Interviewer: A tryptophan stands out as the only strand residue in a site otherwise built from helices and loops. It belongs to our target, a DUF433 domain-containing protein from a Verrucomicrobiota bacterium: MQVVEPITHIRRDERGVAWIDDSNTKVIEVAMDHVAYGWNAQEIHAAHPHLSLGAIHAALSYYHDHKVQLDEQMERQLENYRKLRAEAPGQLKRESLEKRLGAK

The starting binder is this nanobody: QVQLQESGGGLVQPGGSLRLSCAASGTISDLDFVGWYRQAPGKERELVASIIFRGGTYYAESVEGRFTISRDNVKNTLYLQMNSLKPEDTAMYYCRDVETDSWGQGTQVTVSS

The two are predicted to dock like this:
């Protein structure tokens, strides 16, 4: 009987949200950098130096294995961002992602 | 749906501190787009502080420097630390989850003059 080796670095909480190690960073954050900017793992690492390259590759692997679900979640998060931005203008750092996703 | 329960309100003297908690239960929200609101008697409900997915925070000008919003992803709980409280901070405080448009029942904060 073979033992299935689980992918390291990725854990899911009780609500099904995928997290990277104990870094307080969600998989979807790395996925958004990849989708919005076209960044590879090394470019993402430059922006998130607290994450190892192994952790970033694990997150990108997870994203591609759950792509439909995570892409839909990104659209919902853009909608939620817009709702709160309407109430709290001027302090948000999501402009580049909003421009990329919102142009569609 | 998300159910939100605030706690930690009470009566406090001016200059005092309180820490409000908002426990989230249910199946859908990860508290990525959340805020604390307040409503004083005779006034409209106003946004006090919010957290936006990927780290943005907002504070109303009247509370900036005195209030701190935070969350604990493990406990699925939103916090509002309120320092240097003033009588004008007296209000019913509510937490809200934007993703589900859910509100808690509120917790009263009273700062005696």
């Amino acid at each position: 009987m073979q033992v299935v080796e689980p992918i390291t670095h990725i854990r899911r909480d009780e609500r099904g949200v995928a997290w990277i190690d104990d870094s307080n960073t969600k998989v979807i954050e790395v996925a958004m950098d990849h989708v919005a900017y076209g960044w590879n793992a090394q470019e993402i690492h430059a922006a998130h130096p607290h994450l190892s390259l192994g952790a970033i590759h694990a997150a990108l692997s997870y994203y591609h294995d759950h792509k439909v679900q995570l892409d839909e979640q990104m659209e919902r998060q853009l909608e939620n961002y817009r709702k709160l931005r309407a109430e709290a203008p001027g302090q948000l750092k999501r402009e580049s992602l909003e421009k990329r996703l919102g142009a569609k | 749906q998300v159910q939100l329960q605030e706690s930690g309100g009470g009566l406090v003297q001016p200059g005092g501190s309180l820490r409000l908690s908002c426990a989230a239960s249910g199946t859908i929200s990860d508290l990525d787009f959340v805020g604390w609101y307040r409503q004083a008697p005779g006034k409209e409900r106003e946004l006090v502080a919010s957290i936006i997915f990927r780290g943005g925070t907002y504070y109303a000008e009247s509370v900036e420097g005195r209030f701190t919003i935070s969350r604990d992803n493990v406990k699925n709980t939103l916090y509002l630390q309120m320092n240097s409280l003033k009588p004008e901070d007296t209000a019913m405080y509510y937490c809200r989850d934007v993703e589900t448009d859910s509100w808690g029942q509120g917790t009263q904060v009273t700062v005696s003059s």

Designer: Structures and outcomes here are computed, with each mutation's effect inferred from a predicted interface rather than measured. Numbering runs sequentially along each chain, without an antibody scheme, and mutations are always in the binder.

Interviewer: What do D32N and F33I in CDR1, with F53L in CDR2, do to binding?

Designer: Nothing notable; predicted binding holds steady. The salt bridge to target K26 becomes a hydrogen bond, and both smaller hydrophobic side chains lose target Q77. The pose shifts, and a new salt bridge from binder E99 to target R76 may compensate.

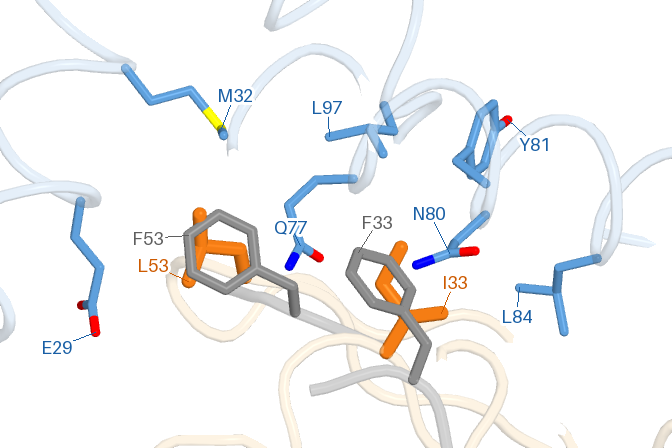
F53L and F33I near target M32, Q77 and Y81, with old side chains gray, new ones orange and target residues blue. Each close-up shows one of several predicted models, with close polar atoms joined by dashes; the discussion ignores those that don't recur across predictions.

Interviewer: Would Y58F in CDR2 make binding worse or better?

Designer: Neither, in the prediction. Without its hydroxyl, the ring still rests against target A88 but leaves Q91.

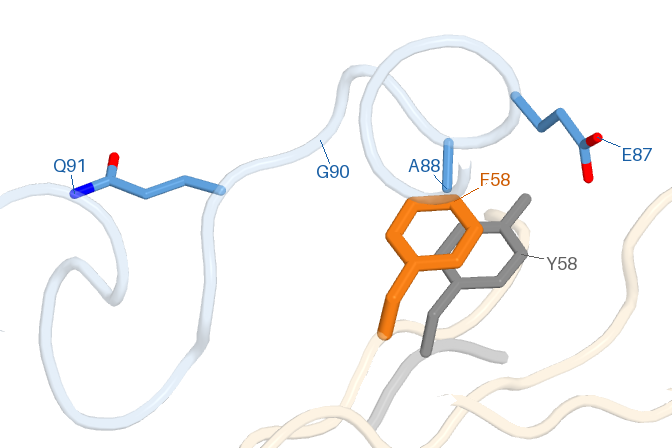
Y58F beside target A88 and Q91.

Interviewer: What is your verdict on S29Y with I52L: help, hindrance or neither?

Designer: Neither, as modelled. Position 29 loses its backbone hydrogen bond to target R15, while leucine at 52 stays against target Y81 and L84, trading L92 for L97.

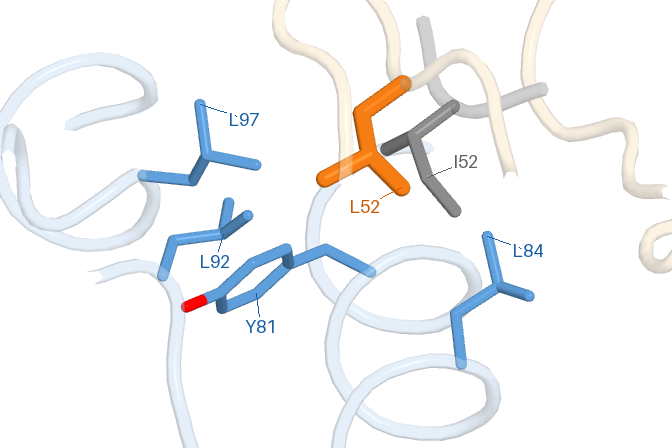
I52L among target Y81, L84, L92 and L97.

Interviewer: How does binding shift, if at all, with I28V and Y58S?

Designer: No shift is predicted. Serine gives up the ring's packing against target A88 and Q91, perhaps offset by valine's new backbone hydrogen bond to target R15. The starting sequence remains the best design so far.

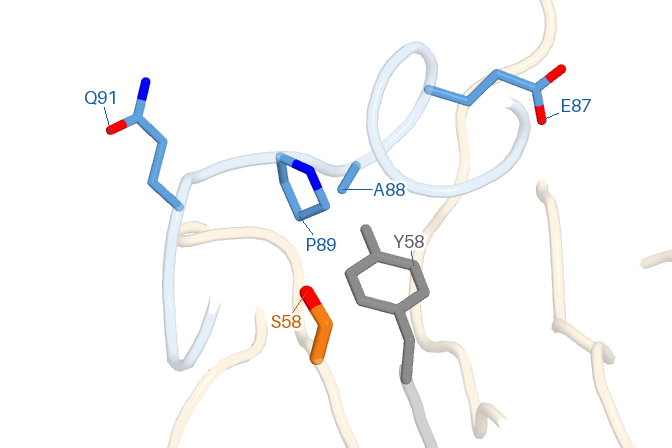
Y58S near target A88 and Q91.

Interviewer: Is a candidate with F33W, Y58F and E99D expected to keep, gain or lose binding?

Designer: It is expected to gain, and all three carry forward. In a shifted pose, tryptophan keeps the packing along target Q77, N80, Y81 and L84 and adds a hydrogen bond to Q77. In CDR3, where glutamate only grazes the target, the shorter aspartate forms a salt bridge with R76 and hydrogen bonds to R76 and N80. Either could matter, but this candidate doesn't separate the mutations.

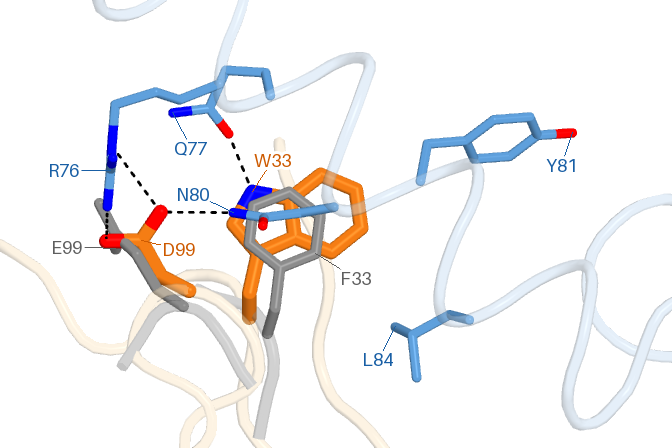
F33W and E99D along target R76, Q77, N80 and Y81.

Interviewer: Should W33F with G56A be avoided?

Designer: Yes, predicted binding drops, and no reliable pose emerges. Phenylalanine cannot supply tryptophan's hydrogen bond to target Q77. Binder G56 has no steady contact, though replacing it could strain CDR2.

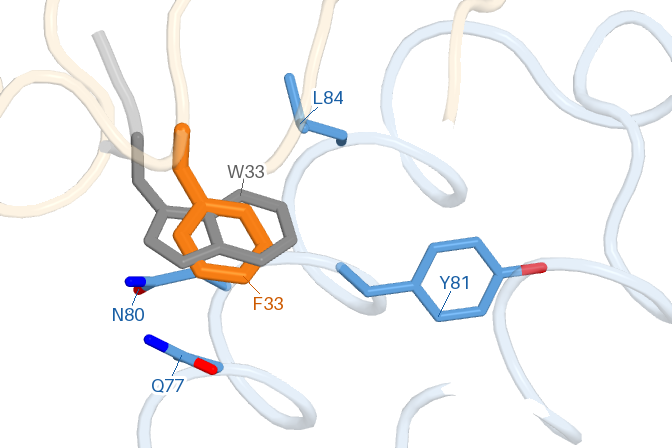
W33F near target Q77 and Y81.

Interviewer: What does S50N in CDR2 do?

Designer: Computed binding holds steady, so it isn't kept. Asparagine packs against target L84, which serine only brushes, and the pose moves without a net benefit.

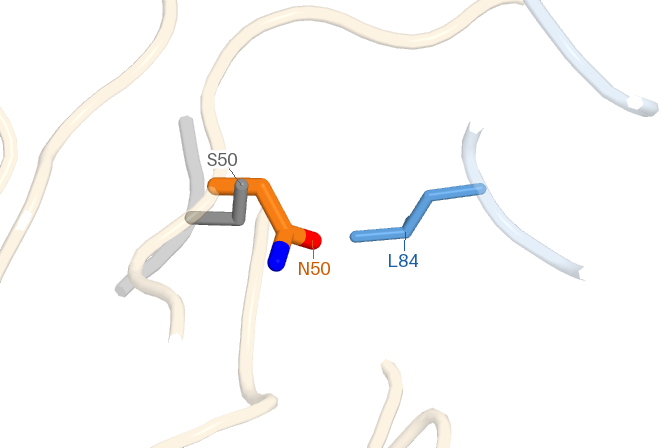
S50N beside target L84.

Interviewer: Would R96P in CDR3 be worse or better?

Designer: Far worse, by prediction, with no dependable pose. Proline removes the charge that pairs with target E87 and may also distort the backbone at the loop's base.

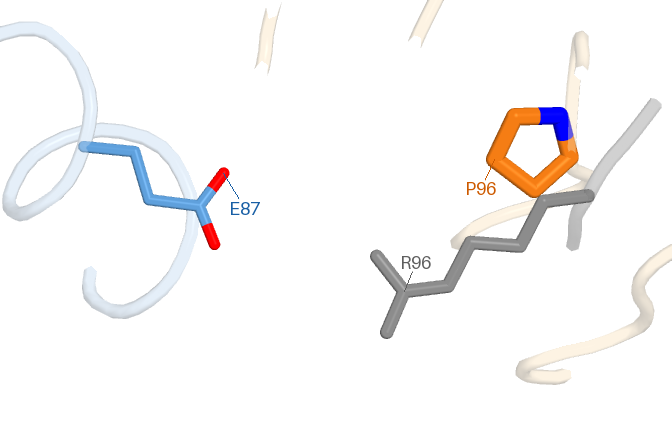
R96P beside target E87.

Interviewer: Are W33F, F53L and D99E together a help, a hindrance or neither?

Designer: A predicted hindrance, leaving the binder's placement uncertain. They alter the hydrogen bond donor to target Q77, the ring against target I28 and M32, and the partner of target R76, so the blame can't be assigned.

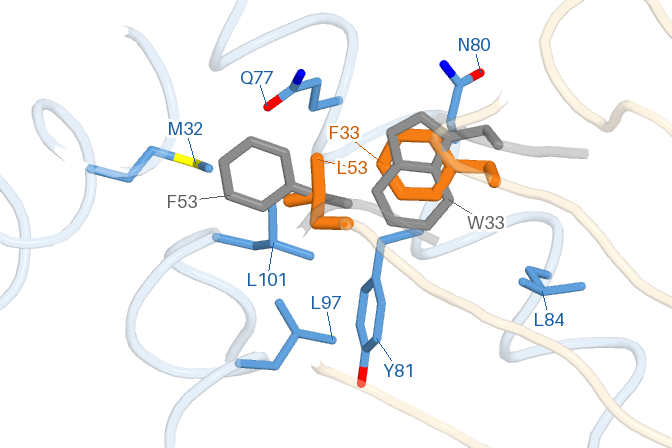
W33F and F53L near target M32, Q77 and Y81.

Interviewer: How does binding shift, if at all, with G55D?

Designer: Upward in the prediction, making this the best design so far. Neither residue holds a steady target contact, so the effect looks indirect, perhaps a reshaping of CDR2 once its flexible glycine goes. As the pose moves, binder I52 reaches target L92. Binder R54 gives up target D33 and the E29 backbone to lie against the strand tryptophan, W19, and hydrogen-bond to the N24 backbone.

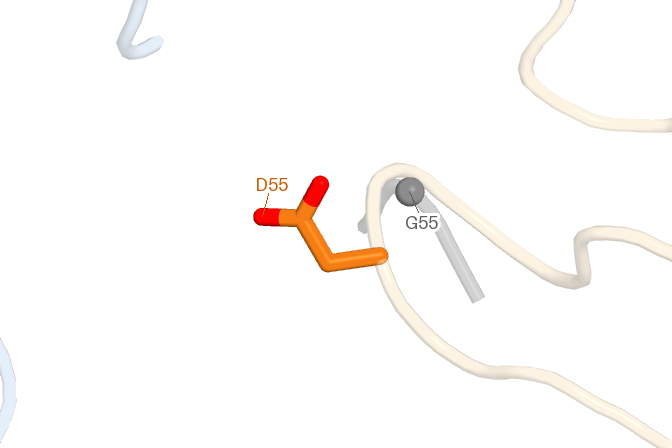
G55D, with no target residue close enough to draw.

Interviewer: Should L31F in CDR1 keep, gain or lose binding?

Designer: It is expected to lose some. Neither side chain steadily touches the target. A backbone hydrogen bond between binder T57 and target R94 disappears, but the contacts offer no clear explanation.

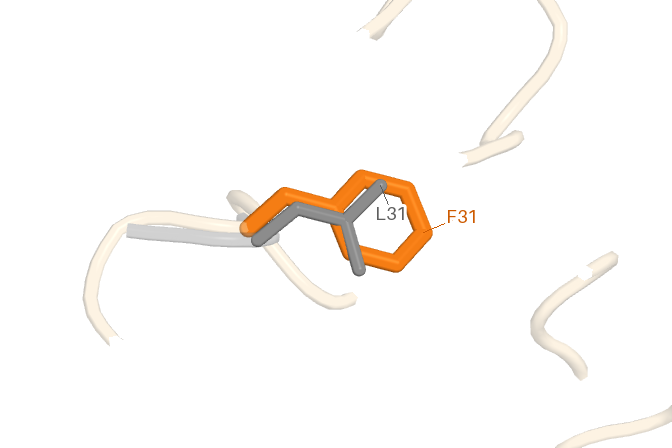
L31F, with no target residue within drawing range.

Interviewer: Should W33F on its own be avoided?

Designer: Yes, predicted binding drops sharply, and the pose becomes unreliable. This isolates the tryptophan, which hydrogen-bonds to target Q77 and spans N80, Y81, L84 and L101. Phenylalanine serves in the starting design, but this version seems to depend on the larger ring, its NH group, or both.

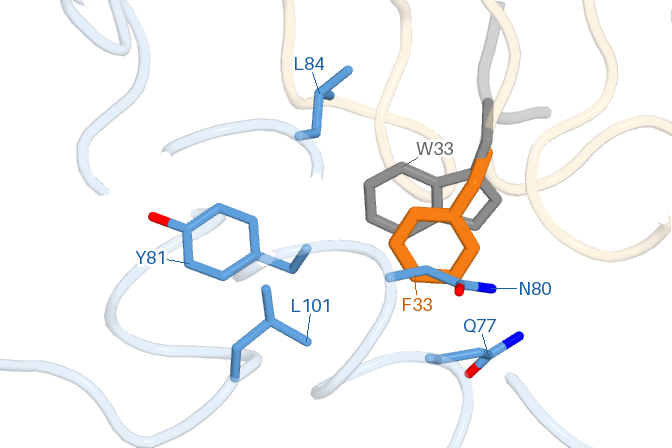
W33F among target Q77, Y81 and L101.

Interviewer: What do V34A and S50N do together?

Designer: They greatly strengthen predicted binding, and both carry forward. Asparagine again settles against target L84, while position 34 in CDR1 has no steady contact before or after. Binder framework residue L47 gains packing on target L84 and a backbone hydrogen bond to Q91, although binder W33 leaves L84. Since S50N alone is neutral on an earlier design, alanine may let the surface settle differently, but no candidate isolates it.

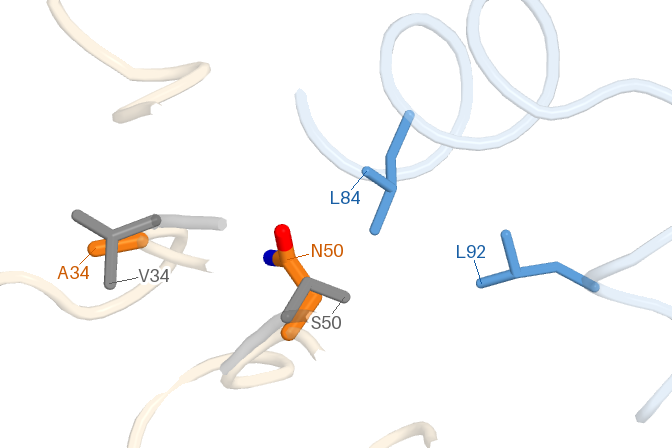
S50N and V34A near target L84 and L92.

Interviewer: Would D30Q with W33A be worse or better?

Designer: Far worse, as computed. Glutamine keeps a hydrogen bond to target K26 but loses aspartate's salt bridges to R15 and K26. Alanine reaches only target N80, abandoning Q77, Y81 and L101, and the pose shifts. Lost charge and lost bulk may both contribute.

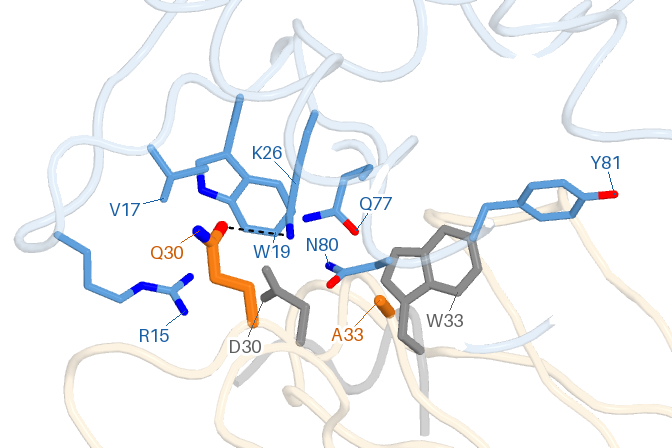
W33A and D30Q near target R15, K26, N80 and Y81.

Interviewer: What is your verdict on R54L?

Designer: A hindrance to predicted binding. Arginine lies on target W19, hydrogen-bonds to N24 and forms a salt bridge with E29. Leucine finds packing against target E29, M32 and R100, which apparently cannot replace a long side chain with a charged tip.

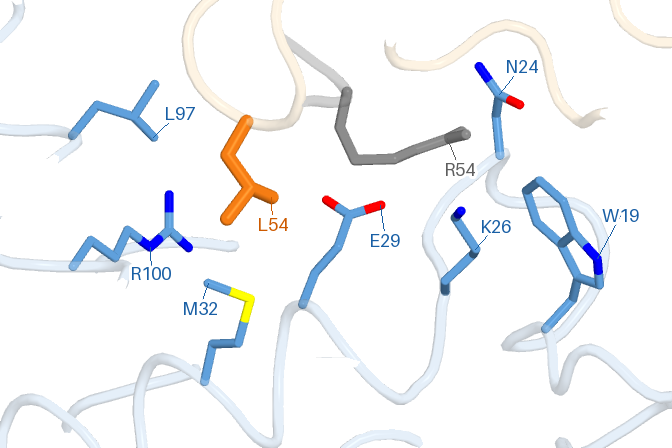
R54L among target W19, N24, E29 and M32.

Interviewer: How does binding shift, if at all, with I28Y and D32E?

Designer: Downward, in the model. Tyrosine still touches target R15 but loses the backbone hydrogen bond, while glutamate preserves the salt bridge to target K26. Contacts with target W19, Q91 and L101 also slip elsewhere, so either larger side chain may disturb the fit.

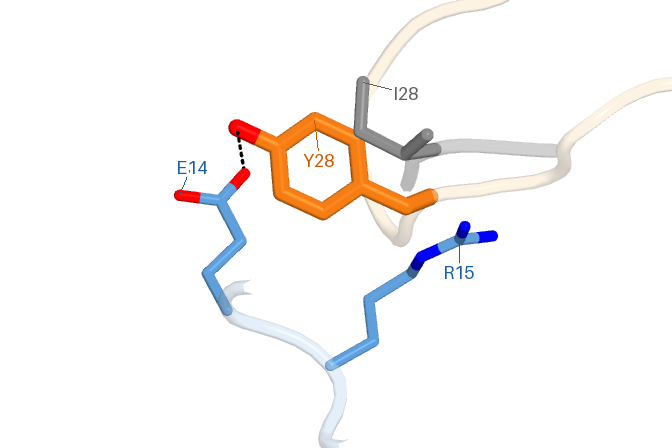
I28Y beside target E14 and R15.

Interviewer: Is W33F with F58Y likely to keep, gain or lose binding?

Designer: It is expected to lose a great deal. Phenylalanine still lies along the target helix but lacks the Q77 hydrogen bond and the L101 contact. Tyrosine trades target L92 for R85 and K93, and in the shifted pose binder L47 leaves target L84. The result for W33F alone makes it the likelier cause.

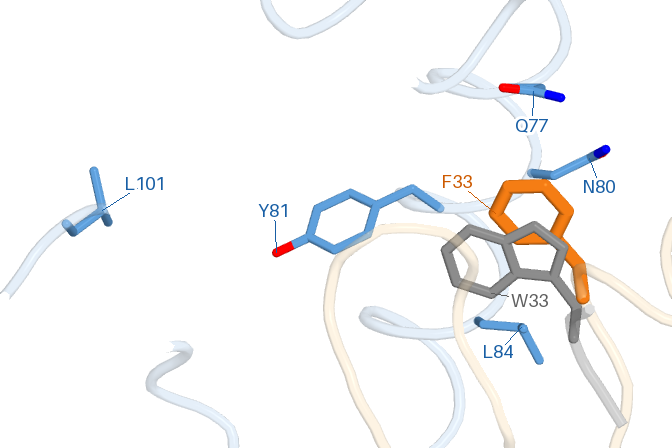
W33F beside target Q77, L84 and L101.

Interviewer: Should the combination of D30L, D32Y and R54I be avoided?

Designer: Yes, computed binding falls steeply, with no trustworthy pose. The charges that pair with target R15, K26 and E29 all vanish, plausibly leaving this polar patch without suitable partners.

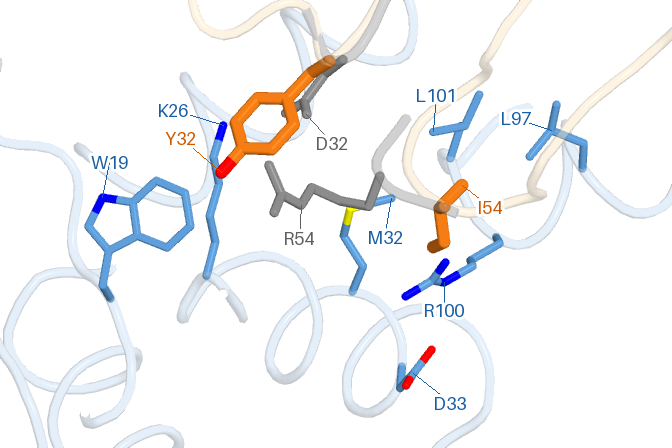
R54I and D32Y laid onto the earlier design's pose, near target W19, K26 and M32.

Interviewer: What do F53Y, R54L and R96M do?

Designer: They greatly weaken predicted binding, and the complex can't be placed with confidence. The arginines that pair with target E29 and E87 are gone, and tyrosine brings a hydroxyl to a largely hydrophobic patch. R54L is unfavorable alone, but the others' shares are unknown.

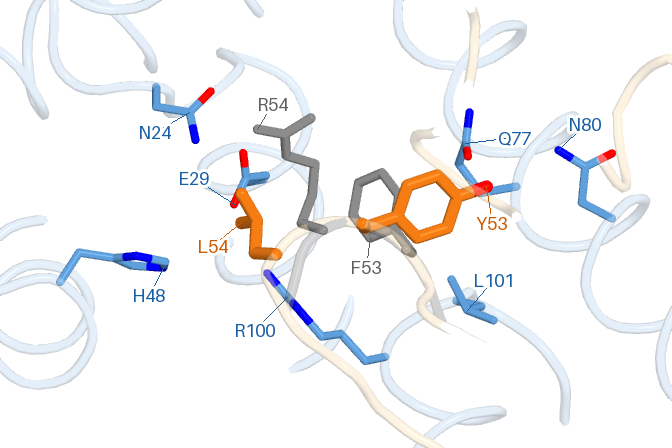
R54L and F53Y laid onto the earlier design's pose, near target N24, E29 and Q77.

Interviewer: Which design comes out best overall?

Designer: The one carrying F33W, V34A, S50N, G55D, Y58F and E99D. It has a confidently modelled interface and is predicted to bind far better than the start: QVQLQESGGGLVQPGGSLRLSCAASGTISDLDWAGWYRQAPGKERELVANIIFRDGTFYAESVEGRFTISRDNVKNTLYLQMNSLKPEDTAMYYCRDVDTDSWGQGTQVTVSS

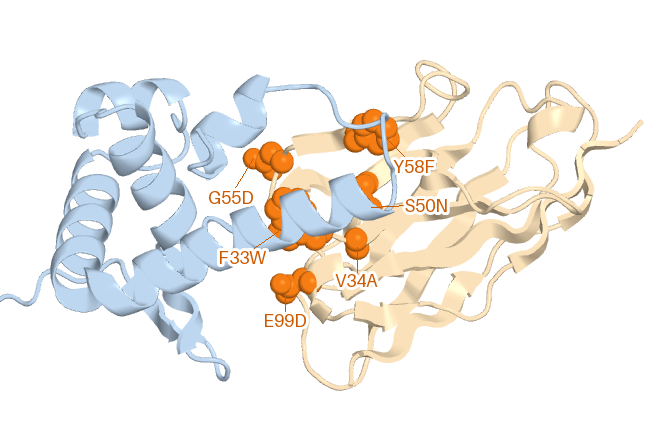
The whole final complex, with the target pale blue, the binder pale orange and side chains that differ from the start as orange spheres.

Interviewer: So what does this target want from a binder?

Designer: The predictions favor an aromatic center flanked by matched charges. Tryptophan at binder position 33 has the clearest support, covering target Y81 while hydrogen-bonding to Q77. Nearby, binder F53 covers target I28 and M32, and binder L47, N50 and V98 gather around target L84.

Around that center, they favor arginine at 54 for target W19, N24 and E29, and arginine at 96 for target E87. Aspartates at 30 and 32 meet the basic patch of target R15 and K26, and aspartate at 99 meets target R76, though the evidence for these comes only from combined mutations. Aspartate at 55, and alanine at 34 paired with asparagine at 50, are favored too, probably by positioning other residues.

The predictions argue against shrinking binder W33, replacing either arginine with a nonpolar residue, stripping several charges at once, or enlarging CDR1 side chains through L31F or the pair I28Y and D32E.